Designing a minibinder against the Hpt domain-containing protein of Tropicimonas isoalkanivorans

Target, Hpt domain-containing protein: MTVSAILSLKYSDSIGLDADVLEALYDQLGPFSADTIVSGAVEELAVRLSDIAPLYRAGRMTDLARLAQSMVAISTQIGLRTLARVAEDVCHCATAEDGTALAATLCRLERIGDRSLTAIWDLQDITV

Starting binder: SSEENYELAEKVILELIENSTDPKVIKNLKGLLSWLRSRYAEGDIFVEEDVKEVSQAAYGAVQ

Folding the sequences together gives this model.
Amino acid sequence: MTVSAILSLKYSDSIGLDADVLEALYDQLGPFSADTIVSGAVEELAVRLSDIAPLYRAGRMTDLARLAQSMVAISTQIGLRTLARVAEDVCHCATAEDGTALAATLCRLERIGDRSLTAIWDLQDITV
Amino acid sequence: SSEENYELAEKVILELIENSTDPKVIKNLKGLLSWLRSRYAEGDIFVEEDVKEVSQAAYGAVQ
């Protein structure tokens, strides 16, 4: 609850964090188990963010769309709403083979992805 | 401001459409414009990096 208020103020404009989702994880699972789930999700997102550019450069649009869809699921799990929305745009653009819009949405995905992961890492440092 | 950044990005795309004669380029630029307008209508916040990223995509379509 105190974490929820601070996090909403600090990050709501830039990353769209749903603090209620994070609070529910910590309330239901306890801090150790919730930290494990959140840390795993952050690691999975970091790996996927690093794979974006290689897939894009290789022209592997189906694989890029699948990568983006997995990022939607992971982001939603831990309340990263803006990241999930941007990942949905990447998936739609890659599926439609709209290369021009895809180039713009990929840049947003990487930028918002980096900011979102940083925010979660900062939160974990505060709550631990 | 976010509105100023959106307008700058929109202006870049519109000027390139106006100056293009290749139907394929125009189609690609209209797709980007539609995307930009949809994100702004949905309430996305646009920063200076967005203007740069959208502009780079638009100029890439012209090549």

All structures and outcomes here are computed predictions, and none has been checked by experiment.

1. How is the A61P mutant predicted to bind compared with the reference, meaning the best design so far? It is predicted to bind more weakly. In the starting design, A61 on the binder's third helix rests against target T100, and with proline there the binder cannot be placed reliably. Proline lacks a backbone amide hydrogen and may distort this end of the helix.

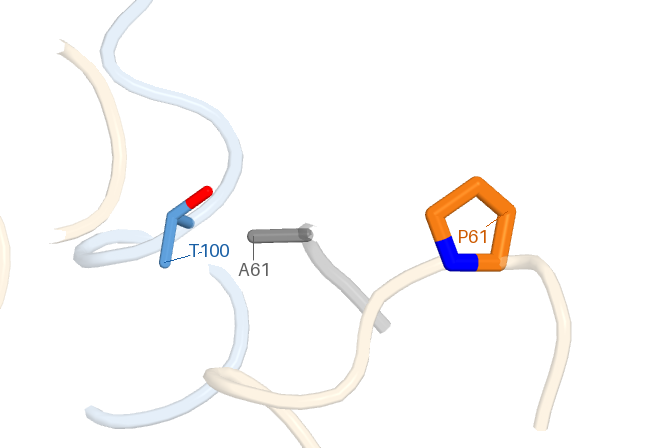
A61P overlaid on the earlier pose near target T100, with the old side chain gray, the new one orange and target residues blue. In every panel, a dashed line is a polar contact in that particular model; the text follows the consensus of the predictions, so the two can differ.

2. After the L32Q edit, does predicted binding go down? Yes, it drops sharply. L32, on the binder's second helix, packs against target T100 and A101, while the mutant has no dependable docking position. Glutamine is similar in size but polar, so it probably makes a poor partner for the methyl groups on this patch.

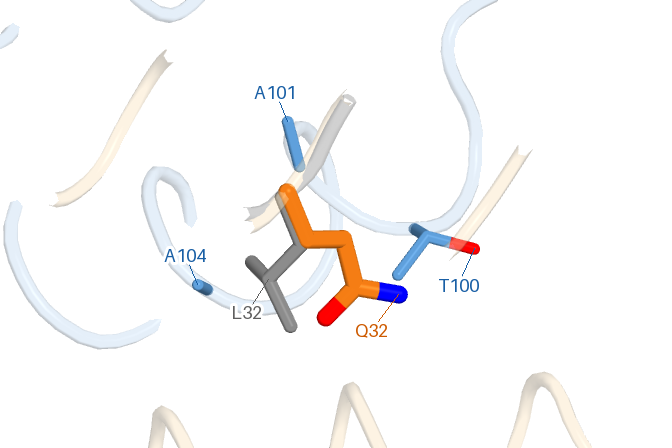
L32Q overlaid on the earlier pose, beside target T100, A101 and A104.

3. Is the E49W mutant expected to be a stronger binder than the reference, or a weaker one? A much weaker one. Binder E49, on the third helix, lies against target R111 and forms a salt bridge with target R115. No convincing complex emerges with tryptophan, which suggests that a bulky, neutral ring cannot replace a carboxylate beside these arginines.

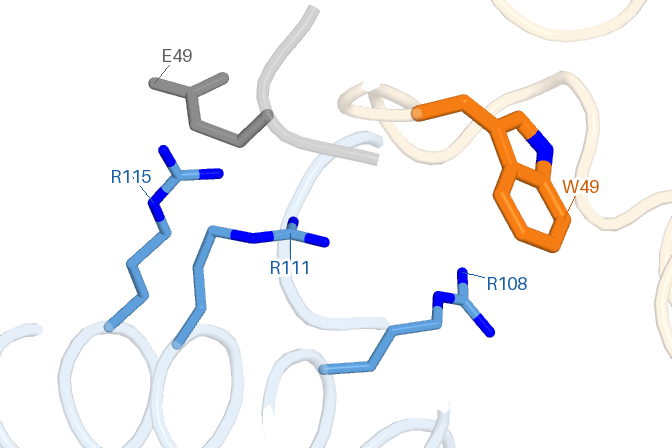
E49W overlaid on the earlier pose, with target R108, R111 and R115.

4. True or false: the N28H/W35F mutant is predicted to bind less tightly than the reference? True, far less tightly. On the binder's second helix, N28 only grazes target T100, whereas W35 spreads across target A101, A104, T105 and R108. The mutant's placement is uncertain. Phenylalanine may be too small to cover that surface, but the two edits are not tested separately.

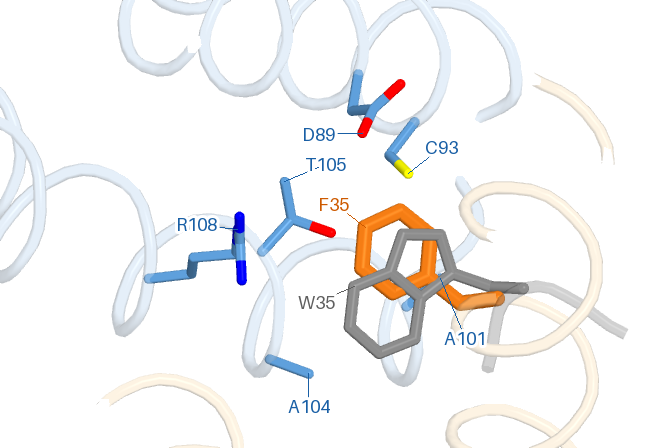
The W35F edit among target D89, A101, A104, T105 and R108.

5. What happens to binding in the D50N mutant? It is predicted to go down. D50, on the binder's third helix, forms salt bridges with target R108 and R111. Asparagine keeps nearly the same shape without the charge, and the binder no longer settles into a clear position. The negative charge therefore seems to be what matters.

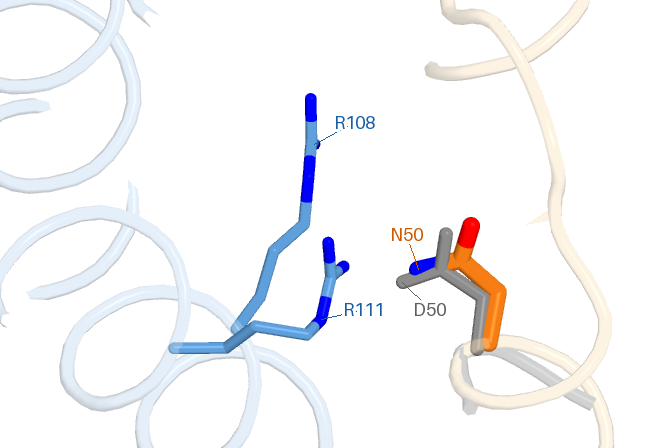
D50N beside target R108 and R111.

6. How does the modelled binding of the E49P mutant compare with that of the reference? It is far weaker, and no trustworthy bound arrangement is found. Proline cannot reproduce binder E49's reach along target R111 or its charge pairing with target R115. It may also disturb the backbone of the third helix.

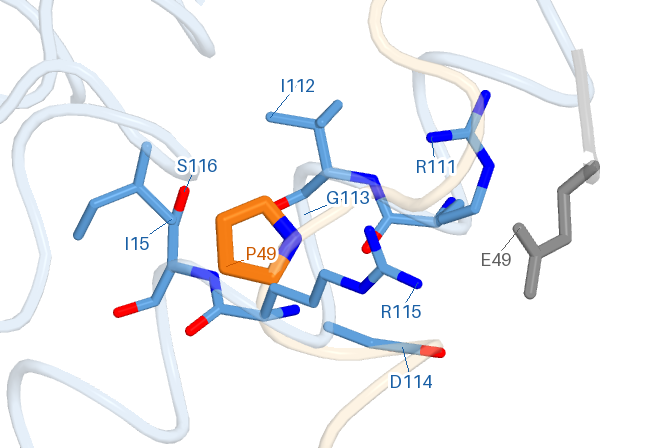
E49P overlaid on the earlier pose, near target R111, D114 and R115.

7. Does the R39H edit lower predicted binding? Yes, greatly. R39, on the binder's second helix, packs against target D89 and forms a salt bridge with it. With histidine, the binding geometry is unresolved. Its short, mostly neutral side chain probably gives up that pairing without supplying a useful contact in return.

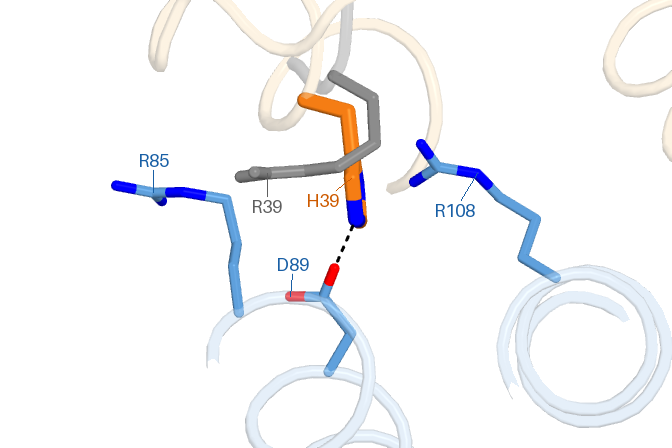
R39H with target R85, D89 and R108.

8. Which better describes the R39L mutant: a stronger predicted binder than the reference, or a weaker one? A much stronger one, and it becomes the reference. Binder position 39 trades its salt bridge with target D89 for packing against target R108, while binder E42 and I45 gain contacts with target R85 and D13, respectively. Leucine plausibly suits the hydrocarbon stem of R108, and it removes a positive charge from an arginine-rich neighborhood.

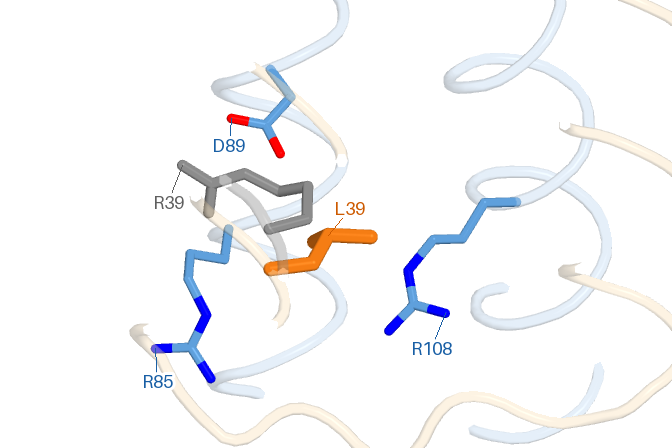
R39L with target R85, D89 and R108.

9. True or false: the V54D mutant is expected to bind less tightly than the reference? True, by a wide margin. V54, on the binder's third helix, makes only glancing contact with target A104, too little to explain why the mutant lacks a reliable bound position. A charge at this hydrophobic site may upset the packing of the binder's own helices.

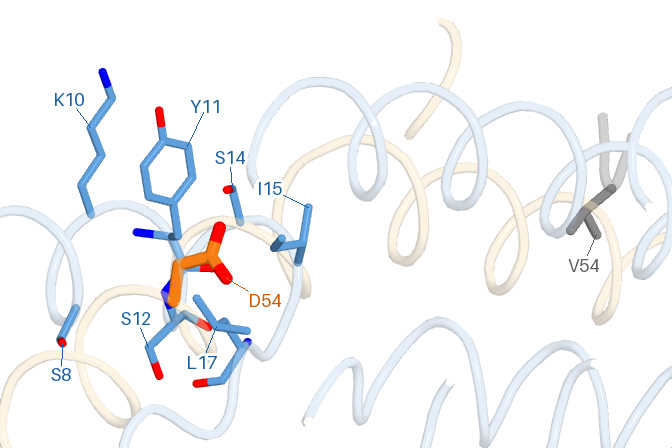
V54D overlaid on the earlier pose, with target residues including Y11, S14 and I15.

10. What does the L39F edit do to binding? It is predicted to weaken it severely. Binder L39 sits against target R108, but the phenylalanine mutant cannot be docked with any certainty. Hydrophobicity alone is apparently not enough. Together with the histidine result, this suggests that rigid rings fit poorly where leucine fits well.

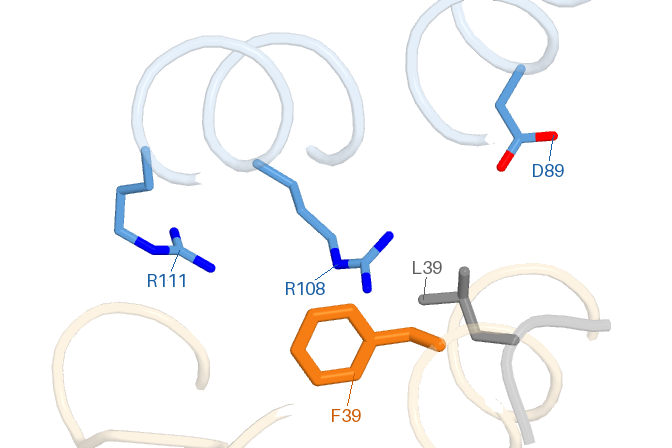
L39F near target D89, R108 and R111.

11. How is the V47Q mutant expected to bind relative to the reference? More weakly. V47, in a binder loop, just brushes target R111. Glutamine hydrogen-bonds to target R111 and R115, and binder E49 picks up a salt bridge with R115. However, binder W35 and L39 both lose their packing against target R108, although W35 gains target A101. The loss around R108 seems to outweigh the additions.

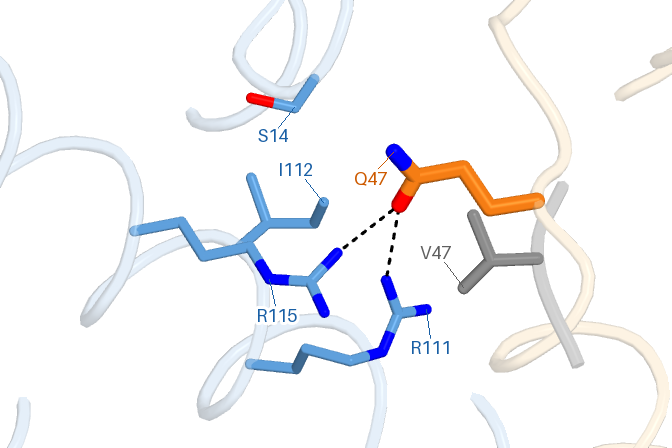
V47Q with target S14, R111, I112 and R115.

12. After the N28G edit, does computed binding fall? No, it rises, and N28G joins R39L in the reference. Binder N28 skims target T100, and glycine makes similarly faint contact with target D98 and T100, so the contacts do not explain the gain. Removing the side chain may simply give the second helix more room.

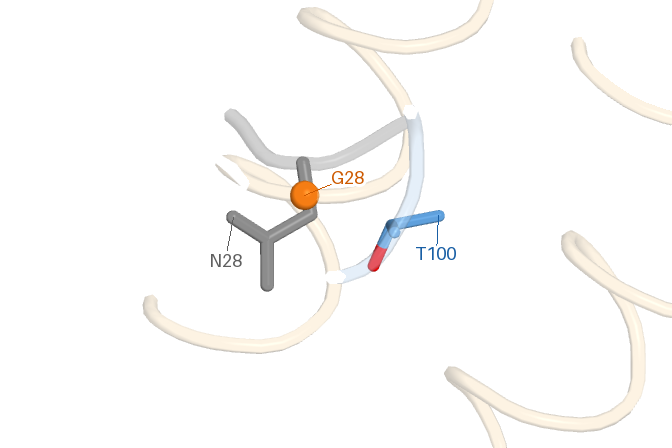
N28G beside target T100.

13. Is the E42R/D50E mutant predicted to be stronger or weaker than the reference? Weaker. Binder position 42, on the second helix, swaps a salt bridge with target R85 for one with target D89, but brings its positive charge close to target R85 and R108. Binder E50 keeps the bridges to target R108 and R111 and now packs against them. Elsewhere, binder W35 loses its packing with R108, and binder A57 loses target A104. Either repulsion or the longer acid could be responsible.

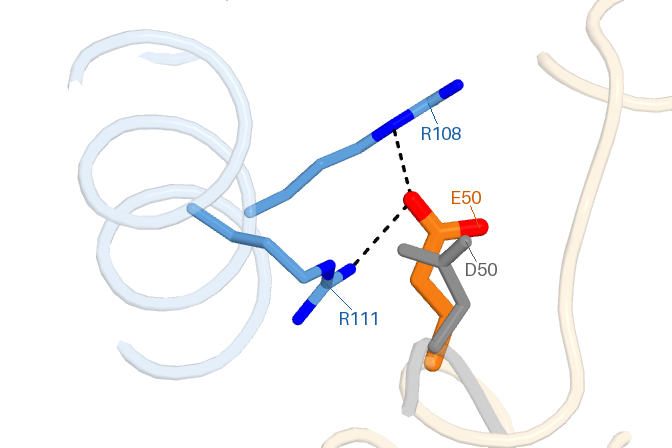
The D50E edit beside target R108 and R111.

14. True or false: the E42R/D44E mutant is modelled as binding less tightly than the reference? False; it is predicted to bind more tightly, and both edits are carried forward. Binder R42 again leaves target R85 for target D89, this time without a close approach to like charges. In the binder's loop, E44 keeps the salt bridges to target R85 and R108, though it no longer packs against R85, and binder E49 regains its bridge to target R115. The longer loop acid may help accommodate R42, but neither edit can be credited alone.

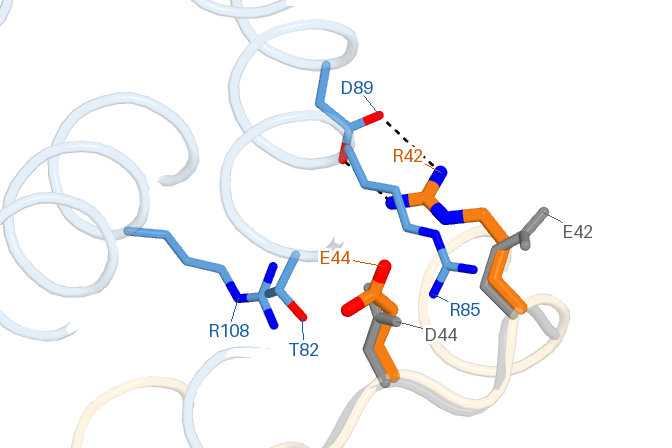
E42R/D44E with target T82, R85, D89 and R108.

15. What happens to binding with the E49L edit? It is expected to fall steeply. Leucine gives up binder E49's contacts with target R111 and R115 and scarcely reaches target R108. The disruption spreads: binder D50 loses its salt bridges to R108 and R111, while binder E44 loses its bridge to R108 and ends up against target R85, near the like charge of target D89. As with tryptophan and proline, removing this acid seems to unsettle the wider interface.

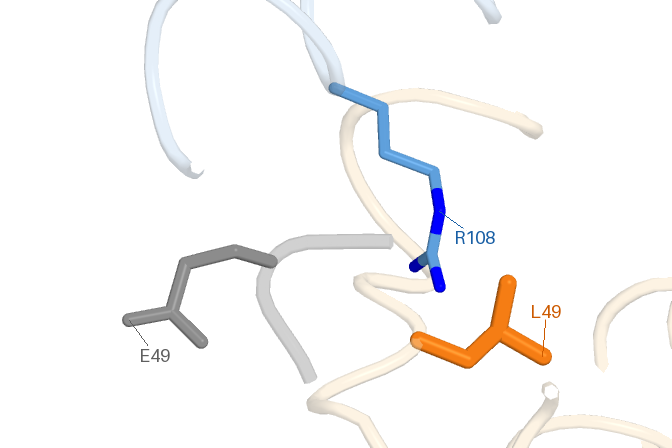
E49L near target R108, with the earlier binder overlaid on the new pose.

16. How does the R42D mutant compare with the reference in predicted binding? It binds about equally well, so the reference keeps R42. The salt bridge from binder position 42 switches from target D89 to target R85. Binder S38 gains a hydrogen bond to R85, while binder E44 loses its bridge to that residue. With opposite target charges close together, this position can apparently find a partner with either sign.

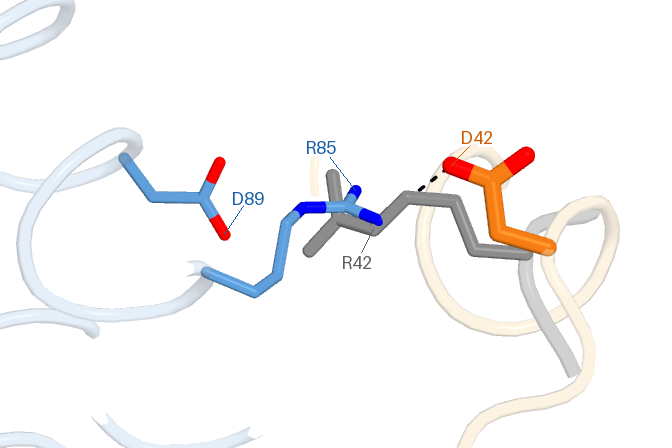
R42D beside target R85 and D89.

17. Do the D50N/A57F edits reduce predicted binding? Yes, drastically. On the binder's third helix, D50 pairs with target R108 and R111, and A57 fits against target A104. The mutant has no well-defined place on the target. D50N alone is already unfavorable in the starting design, and a large ring in alanine's space may add crowding, though A57F is not tested alone.

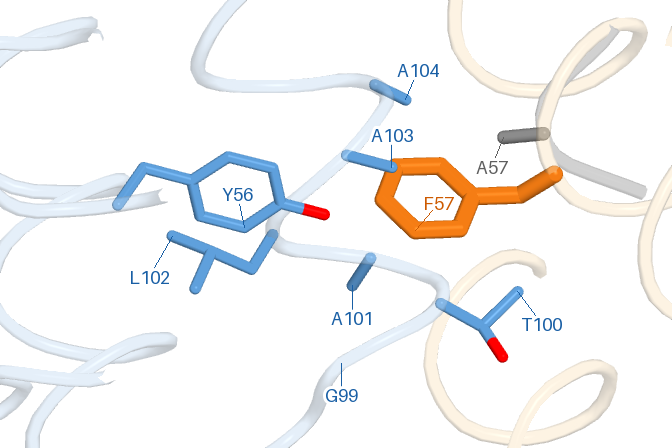
The A57F edit overlaid on the earlier pose, near target T100, A103 and A104.

18. Which is the R42W mutant expected to be, a stronger binder than the reference or a weaker one? A weaker one. Binder W42 leans against target R85, but the salt bridge to target D89 is gone. Since aspartate does about as well as arginine here, a charge pair appears to be worth more than aromatic packing.

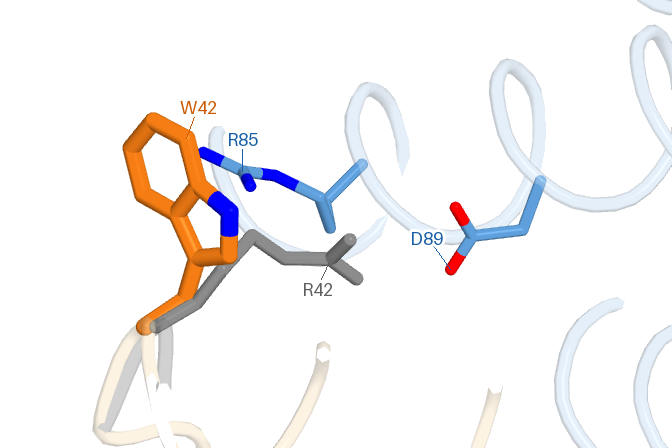
R42W beside target R85 and D89.

19. True or false: the G31R/W35R mutant is predicted to bind less tightly than the reference? True, much less tightly, with no credible bound geometry. On the binder's second helix, G31 lightly touches target D98 and A101. Binder W35 hydrogen-bonds to target D89 and packs against it and target A104, T105 and R108. Arginine might crowd position 31, or forfeit the ring's packing and repel R108 at position 35; the effects cannot be separated.

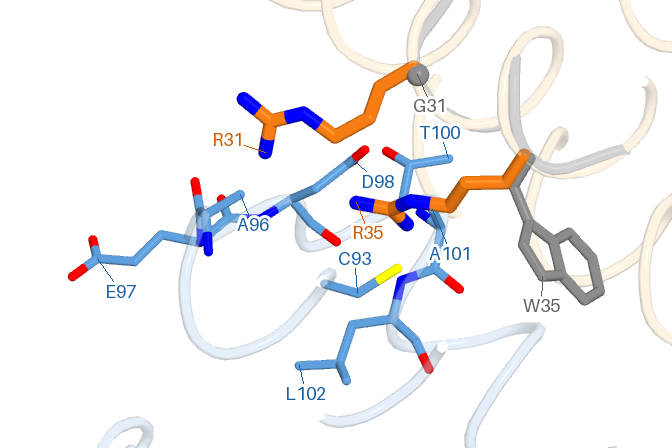
G31R/W35R overlaid on the earlier pose, near target C93, D98, T100 and A101.

The best design overall carries N28G/R39L/E42R/D44E and is predicted to bind far more strongly than the start, with a confidently modelled interface.

Final binder: SSEENYELAEKVILELIENSTDPKVIKGLKGLLSWLRSLYARGEIFVEEDVKEVSQAAYGAVQ

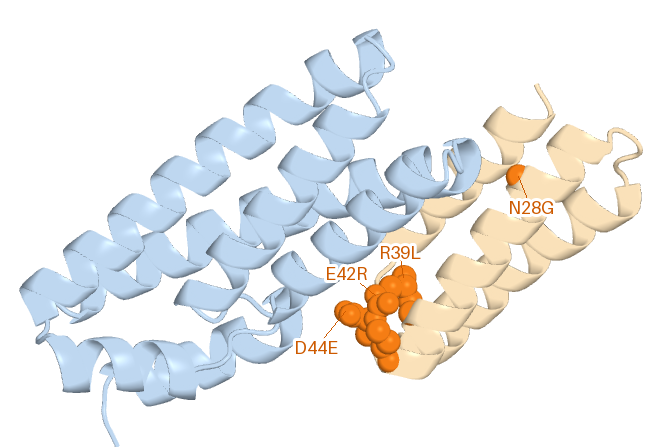
The final complex, with the target pale blue, the binder pale orange and the side chains that differ from the start as orange spheres.

For this target, the predictions favor a binder that combines nonpolar packing with well-placed acids. Binder L32, W35, A57 and A61 cover the target surface around T100, A104 and T105, with W35 also reaching target D89 and R108. The favored pattern is leucine at binder position 32, tryptophan at 35 and small, helix-friendly residues at 57 and 61, although the evidence for 35 and 57 comes only from paired edits. Binder E44, E49, D50 and E53 pair with target R85, R108, R111 and R115, and every mutant that removes the charge at 49 or 50 has weaker predicted binding.

Elsewhere on the binder, the predictions favor leucine at 39, which gives the largest gain, along with glycine at 28 and a charged residue of either sign at 42. They disfavor rings at 39, tryptophan at 42, proline at 49 or 61, and the polar replacements tried for L32, V47 and V54. They also suggest that extra polar contacts are a poor trade when they cost the binder its packing against target R108.